The target is a DNA-binding NtrC family response regulator.

Target sequence: MLIGSARLSRTDENAITMSYNFQGKQILVLEDDALLAMDMEDFLSDLGVNVVGPVSHIGAALEKINATDLDGAVIDLNLRGELSFPVIEELKAANIPFVICSGYAEIPGVRAQLDGLTVVSKPCDFDNLSHVLANEFLLTN

Starting nanobody, numbered sequentially along the chain: QLQLVESGGGLVQAGGSMRLSCAASRNIKNFPVGWHRQAPGKQRELVAKINRYDTDYADSVKGRFTISRDNTKNTVYLQMNSLKVEDTAVYYCAADNIGYSKTYWGQGTQVTVSS

The predicted pose of the binder on its target:
């Protein structure tokens, strides 16, 4: 948010004068772990997001992308050994912004395919995640 | 992968109006879309831009041109009013895919404003 678009005044060191509005945003969640999916859904719902899904596999995610007018997506990279690149490519083709969640032990061989993408390490710090999502889903040029 | 087709150009008298259309081969709701123009002997310039949230205009067309979109038709429009001879150009529609770092261009439509 701060690069080249706005200058924040220092009225409170932890207070950001920009307010983010997630209310009503249609955000797809792709996560195969049911408990993590529930945690993500709860977090996003608290921000005012209309969660699409959560879905647990590539086919369901692709179906939602085609059927729903999405504002963004939060995509788990590794779905029990199956990598979500087909979903990532469809999101890119549709110009839908997205954030990739990646486990700490992800195989280094996929690093080049993630270059230039927004990746958040699991386990997700939801305080940090809200800022990452705002930067990715609410900012346009 | 994204195709853009402009239409609506032609000959119009100064002071007149014309609407250009840019039809896209897929939903472009999330694409920043711009109208550009290139007059003979000049460089291509941005005229109007629309993204999901905002519109913006070159100073030379503010108050006369309006960009809009109809997402149900995958179409972006440029309404041009109070046309001047200086508006004569080939008009191009462009859409930015941020994820691929790529701009898609149409083939252009000629607008000729006669005095």
């Amino acid at each position: 948010m701060l690069i080249g678009s706005a200058r924040l005044s220092r009225t409170d060191e932890n207070a950001i004068t920009m307010s983010y509005n997630f209310q009503g945003k249609q955000i797809l969640v792709l996560e195969d772990d049911a408990l993590l999916a529930m945690d993500m859904e709860d977090f996003l719902s608290d921000l005012g997001v209309n969660v699409v899904g959560p879905v647990s596999h590539i086919g369901a995610a692709l179906e939602k992308i085609n059927a729903t007018d999405l504002d963004g997506a939060v995509i788990d990279l590794n779905l029990r050994g199956e990598l979500s690149f087909p979903v990532i490519e469809e999101l890119k083709a549709a110009n839908i912004p997205f954030v990739i969640c990646s486990g700490y032990a992800e195989i280094p061989g996929v690093r080049a395919q993630l270059d230039g993408l927004t990746v958040v390490s699991k386990p997700c710090d939801f305080d940090n995640l809200s800022h990452v999502l705002a930067n990715e889903f609410l900012l346009t040029n | 992968q994204l195709q853009l087709v402009e239409s609506g150009g032609g000959l119009v008298q100064a002071g007149g109006s014309m609407r250009l259309s840019c039809a896209a081969s897929r939903n472009i709701k999330n694409f920043p879309v711009g109208w550009h123009r290139q007059a003979p002997g000049k460089q291509r310039e941005l005229v109007a831009k629309i993204n999901r949230y905002d519109t913006d205009y070159a100073d030379s067309v503010k108050g006369r041109f309006t960009i809009s979109r109809d997402n149900t038709k995958n179409t972006v429009y440029l309404q041009m009013n109070s046309l001047k001879v200086e508006d004569t150009a080939v008009y191009y529609c462009a859409a930015d895919n941020i994820g691929y770092s790529k701009t898609y261009w149409g083939q252009g439509t000629q607008v000729t404003v006669s005095s």

All structures and binding outcomes here are computed predictions, and none comes from an experiment.

Problem: In the binder's CDR1 loop, N30 hydrogen-bonds to the backbone of target L70 and rests against target N95, which its own backbone also bonds to. What does N30R do?

Solution: The swap is predicted to impair binding, so the starting nanobody remains the current lead. No reliable pose emerges for this design. A short amide suits close contact with a backbone, and arginine is probably too long for the space.

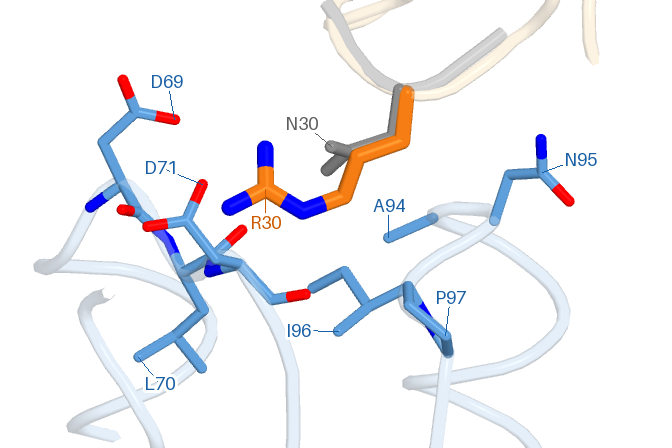
N30R laid onto the earlier pose near target L70, D71 and N95, with the old side chain gray, the new one orange and target residues blue. Dashes in these pictures mark polar contacts in a single prediction; a bond that most other predictions lack is treated as absent in the text.

Problem: Next door, binder K29 lies against target D69 and forms salt bridges with it and target D71. How does K29R compare?

Solution: This design ranks better and becomes the current lead. R29 still touches target D69, but trades the salt bridges for hydrogen bonds to the backbone of target I65 and N66. Arginine's broad tip carries several donors, which may let it engage backbone oxygens that lysine does not.

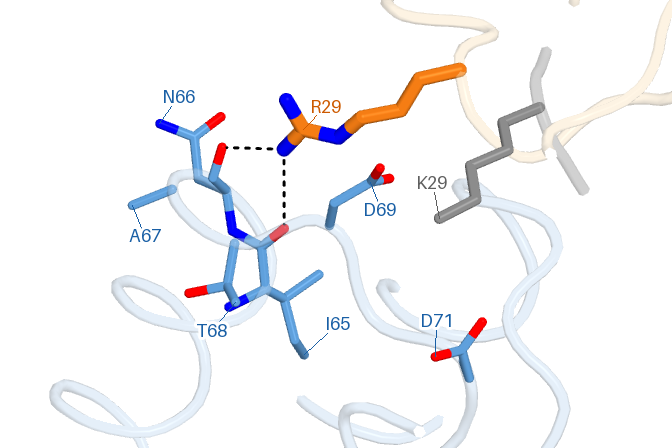
K29R with target I65, N66, D69 and D71.

Problem: In CDR3, binder N97 hydrogen-bonds to the backbone of target K92 and leans on target N95. What happens with N97L?

Solution: Leucine is predicted to be severely damaging, and the swap is dropped. The complex cannot be modelled with confidence. Leucine branches much as asparagine does but is bulkier and nonpolar, so the site may need both compactness and polarity.

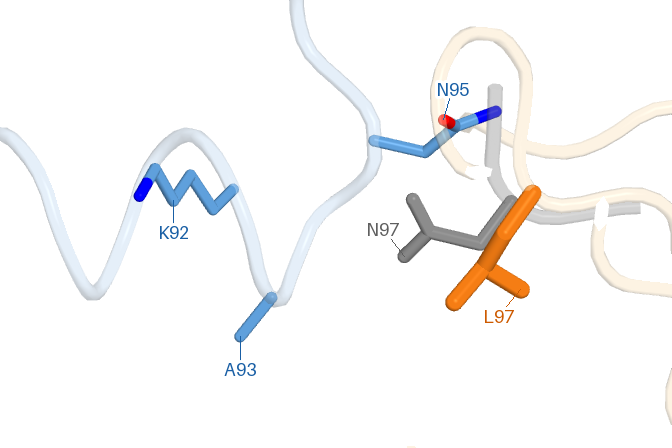
N97L overlaid on the earlier pose, beside target K92, A93 and N95.

Problem: Binder I98 touches target N141, while its backbone hydrogen-bonds to target N95. What is the effect of removing the side chain with I98G?

Solution: The design ranks far worse than the current lead and has no dependable pose. Glycine could make the same backbone bond in principle. The likely costs are lost packing and a looser CDR3 that holds that bond in place less well.

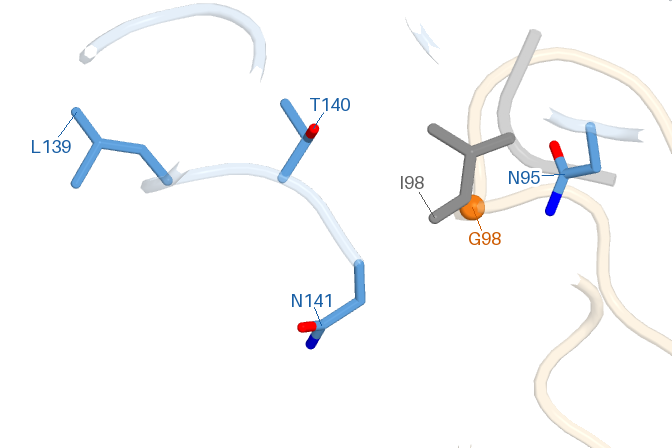
I98G with target N95, L139, T140 and N141.

Problem: Back in CDR1, binder F31 sits against target A94 and N95, at the end of a helix. How does F31P fare?

Solution: Binding is predicted to be greatly impaired, and the current lead stands. The new contacts are too uncertain to read. Proline removes the flat aromatic face and restricts the backbone, and either change could unseat this part of the loop.

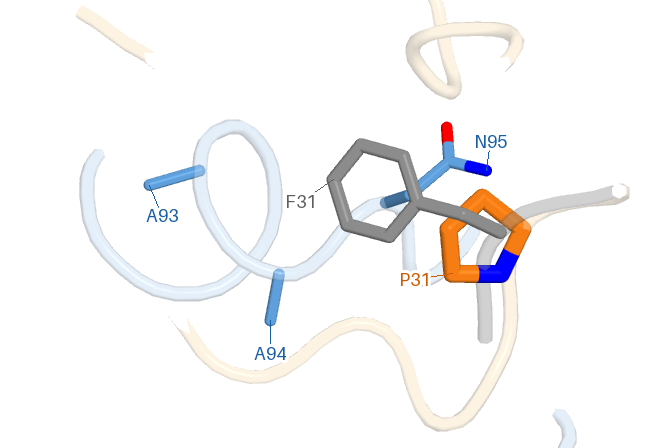
F31P placed on the earlier pose, next to target A93, A94 and N95.

Problem: Binder R26, also in CDR1, forms a salt bridge with target E90, hydrogen-bonds to the backbone of target A93 and lies across target A93 and A94. What follows from R26K?

Solution: Lysine ranks far worse and is not kept. It yields no trustworthy pose, even though the positive charge remains. Arginine's reach and forked tip may be what allow it to engage an acid and a backbone oxygen together.

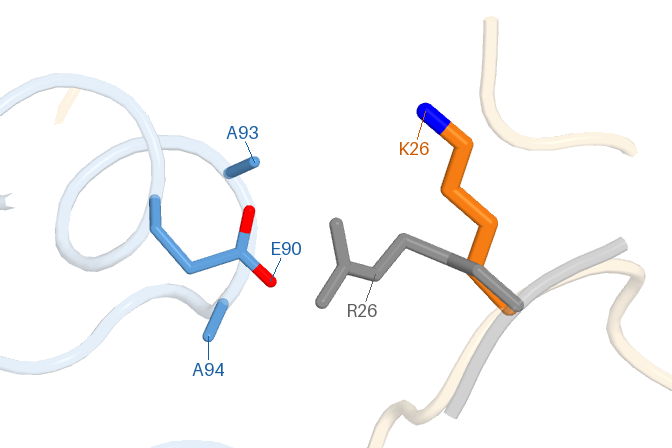
R26K with target E90, A93 and A94.

Problem: R26V replaces the same binder arginine, partner to target E90, A93 and A94, with a small hydrophobic residue. Where does this design rank?

Solution: It ranks worse than the current lead, so R26 stays. Its placement is again uncertain. Valine offers neither the salt bridge nor the side-chain hydrogen bond, which fits a preference for arginine, but the contacts do not explain why it costs less than lysine.

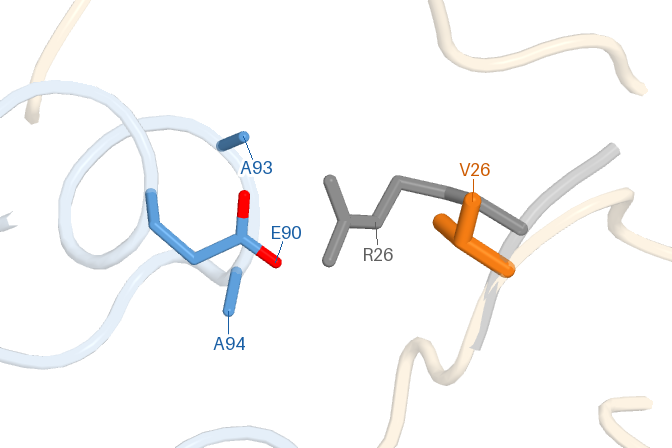
R26V alongside target E90, A93 and A94.

Problem: Binder P32 in CDR1 rests against N141, the last residue of the target sequence. What does the polar swap P32T bring?

Solution: It is predicted to be highly damaging and is set aside. No convincing bound arrangement appears. Proline's ring limits backbone rotation, so it may help hold the neighboring binder residues N30 and F31 against the target.

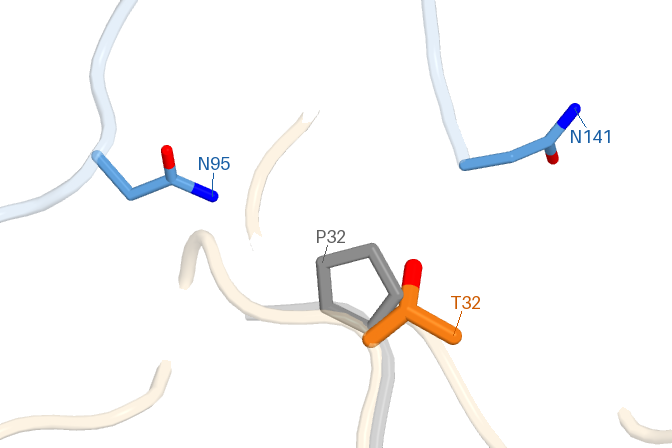
P32T superimposed on the earlier pose, with target N95 and N141.

Problem: With P32V, the binder proline that meets target N141 gives way to a nonpolar side chain about the size of threonine. How does that turn out?

Solution: This design also ranks far worse, leaving the current lead in place, and its pose is unresolved. Since polar and nonpolar replacements both do badly, the shape that proline gives the loop probably matters more than polarity here.

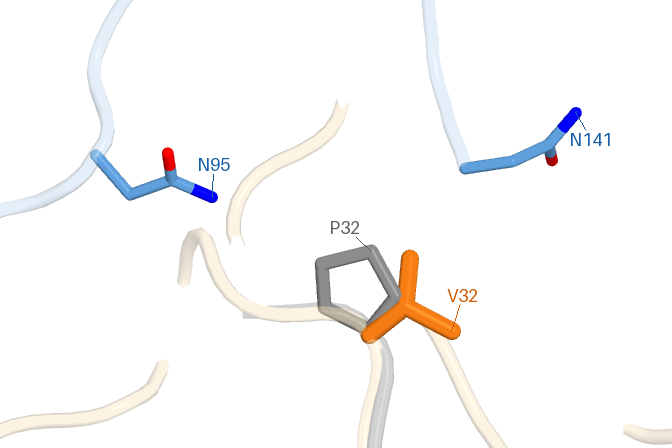
P32V superimposed on the earlier pose, near target N95 and N141.

Problem: In the current lead's CDR2, Y53 hydrogen-bonds to target K25 and D71. What happens when Y53F takes away its hydroxyl?

Solution: The swap is predicted to be tolerated, ranking about level with the current lead, and is not carried forward. F53 makes no lasting contact with the target, and binder R52 loses its salt bridge to target D69 and its bond to the backbone of target L70. Meanwhile, binder R29 gains a salt bridge with target D71, and binder N30 and Y100 gain hydrogen bonds to the backbones of target L70 and E89, respectively. These shifts may roughly cancel.

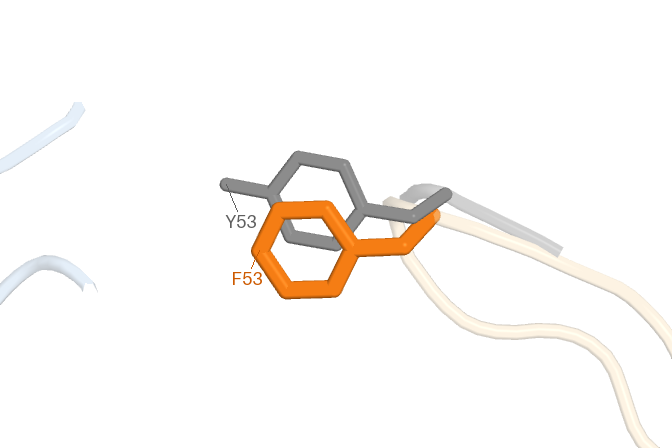
Y53F with the old binder laid onto the new pose, and no target residue near enough to draw.

Problem: The ring of binder Y100 in CDR3 lies against target K92. What comes of Y100T, which puts a hydroxyl on a much smaller side chain?

Solution: Threonine is predicted to impair binding sharply, so Y100 is retained. The design cannot be placed reliably on the target. A broad ring can cover the hydrocarbon stretch of a lysine, and threonine is probably too short to do so.

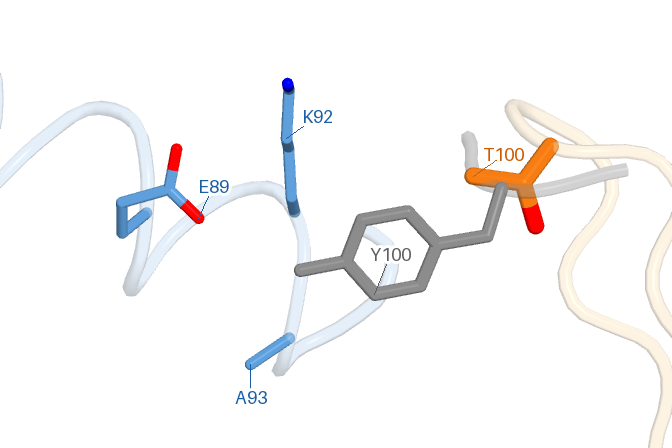
Y100T set on the earlier pose, with target E89, K92 and A93.

Problem: Binder G99 in CDR3 meets the target through a backbone hydrogen bond to N95. How does adding an aromatic side chain with G99Y change things?

Solution: The swap is predicted to be advantageous, and the current lead becomes K29R+G99Y. Y99 nestles against target K92, N95, I96, F98 and L117. Elsewhere, binder R52 loses its salt bridge to target D69, and binder Y53 loses its bonds to target K25 and D71. Covering a partly hydrophobic patch that glycine cannot reach likely outweighs those losses.

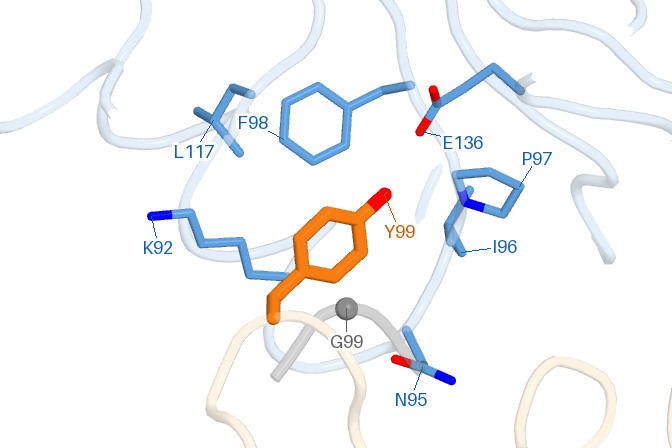
G99Y among target K92, N95, I96, F98 and L117.

Problem: In this current lead, binder N97 still hydrogen-bonds to the backbone of target K92. Histidine can also donate a hydrogen bond, so what does N97H do?

Solution: The design ranks far worse and is discarded. H97 keeps the bond to target K92, and binder I98 even gains contact with target N95, so the contacts do not account for the drop. The bond alone is apparently not enough, and asparagine's size or its influence on the loop may matter too.

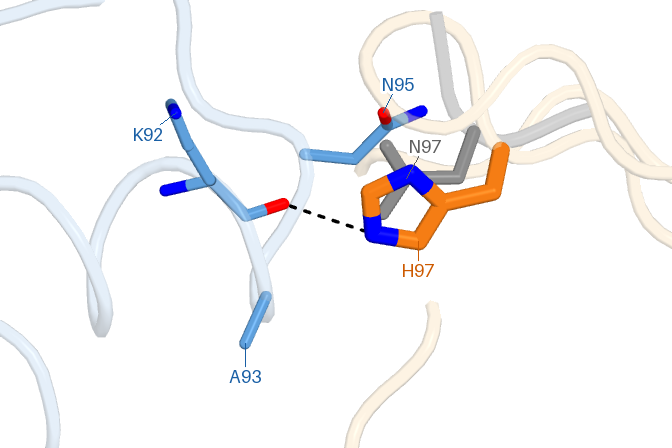
N97H with target K92, A93 and N95.

Problem: N97V exchanges that binder asparagine, bonded to the backbone of target K92, for a compact branched hydrocarbon. What is the result?

Solution: Valine is predicted to be very damaging, and N97 stays. No credible pose is found. Taken together, leucine, histidine and valine suggest that this position depends on asparagine's particular combination of shape and hydrogen bonding.

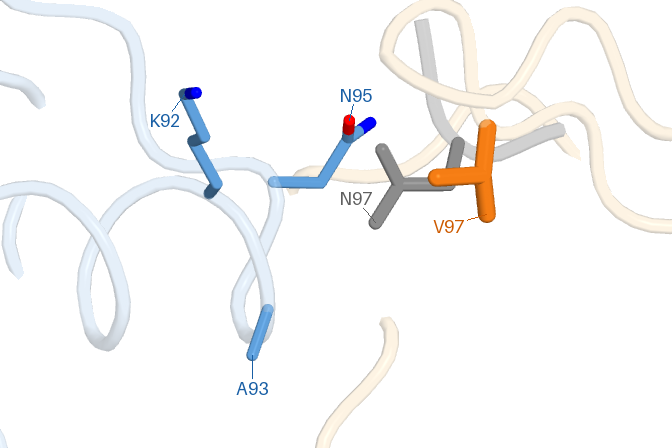
N97V laid over the earlier pose, beside target K92, A93 and N95.

Problem: Binder F31 continues to rest on target A94 and N95. How does a smaller, more polar ring perform in F31H?

Solution: Histidine is predicted to be tolerated, with essentially no change in rank, and the current lead keeps F31. H31 touches the same residues and adds a hydrogen bond to the backbone of target A93. Set beside the proline result, this suggests that a flat ring on an ordinary backbone is sufficient. The added bond may only repay the cost of taking a polar group out of water.

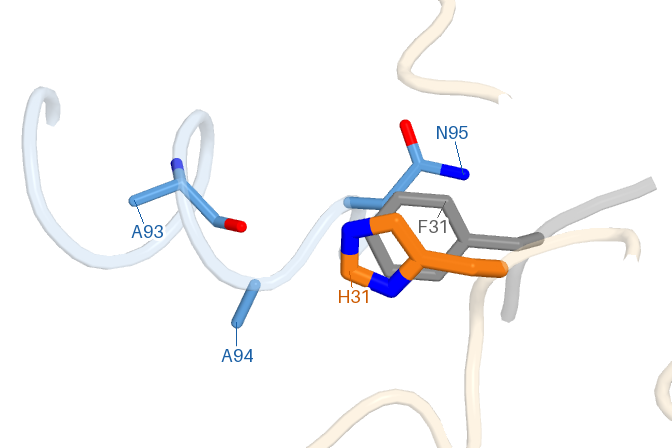
F31H with target A93, A94 and N95.

Problem: Binder N51 in CDR2 only grazes target N141. What does trimming it away with N51G do?

Solution: The swap is predicted to improve binding and joins the current lead. G51 itself still has little contact with target N141, but its neighbor shifts. Binder R52 gives up its packing and salt bridge with target D71, settles against target P97 and hydrogen-bonds to the backbone of target T140, while its own backbone bonds to target N141. Glycine may give CDR2 the room or flexibility to fit the end of the target chain.

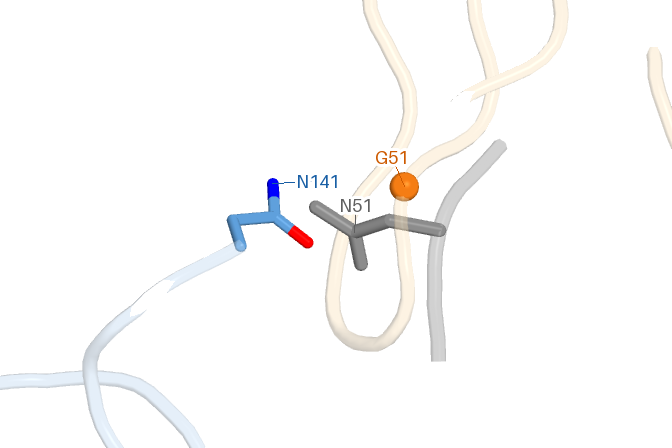
N51G beside target N141.

The best design overall is K29R+N51G+G99Y, which ranks far better than the starting nanobody and has a confidently predicted interface.

Final sequence: QLQLVESGGGLVQAGGSMRLSCAASRNIRNFPVGWHRQAPGKQRELVAKIGRYDTDYADSVKGRFTISRDNTKNTVYLQMNSLKVEDTAVYYCAADNIYYSKTYWGQGTQVTVSS

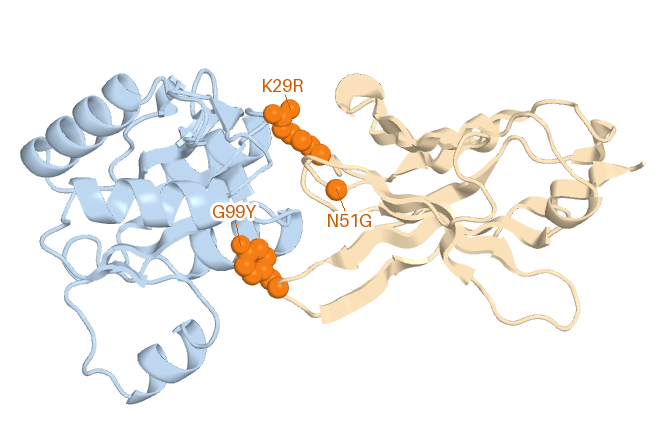
The whole final complex, with the target pale blue, the binder pale orange and the side chains that differ from the start as orange spheres.

For this target, the predictions favor a binder that surrounds target N95 and the helix just before it. The backbones of binder N30, D96 and I98 all hydrogen-bond to that asparagine. In CDR1, the preferred residues are arginine at 26 for target E90 and A93, arginine at 29 beside target D69 and D71, a compact asparagine at 30, a flat ring such as phenylalanine or histidine at 31, and proline at 32.

In CDR3, they favor asparagine at 97, isoleucine over glycine at 98, tyrosine at 99 to cover the patch around target F98 and L117, and tyrosine at 100 against target K92. In CDR2, glycine at 51 is preferred, with binder R52, Y53 and D54 meeting the end of the target chain. The hydroxyl of Y53 appears dispensable, though that comparison precedes the swaps at 99 and 51.

The changes to avoid, by these predictions, are replacing binder R26, P32 or N97 even with similar residues, putting a long arginine at 30 or a proline at 31, and cutting back the side chains of I98 or Y100.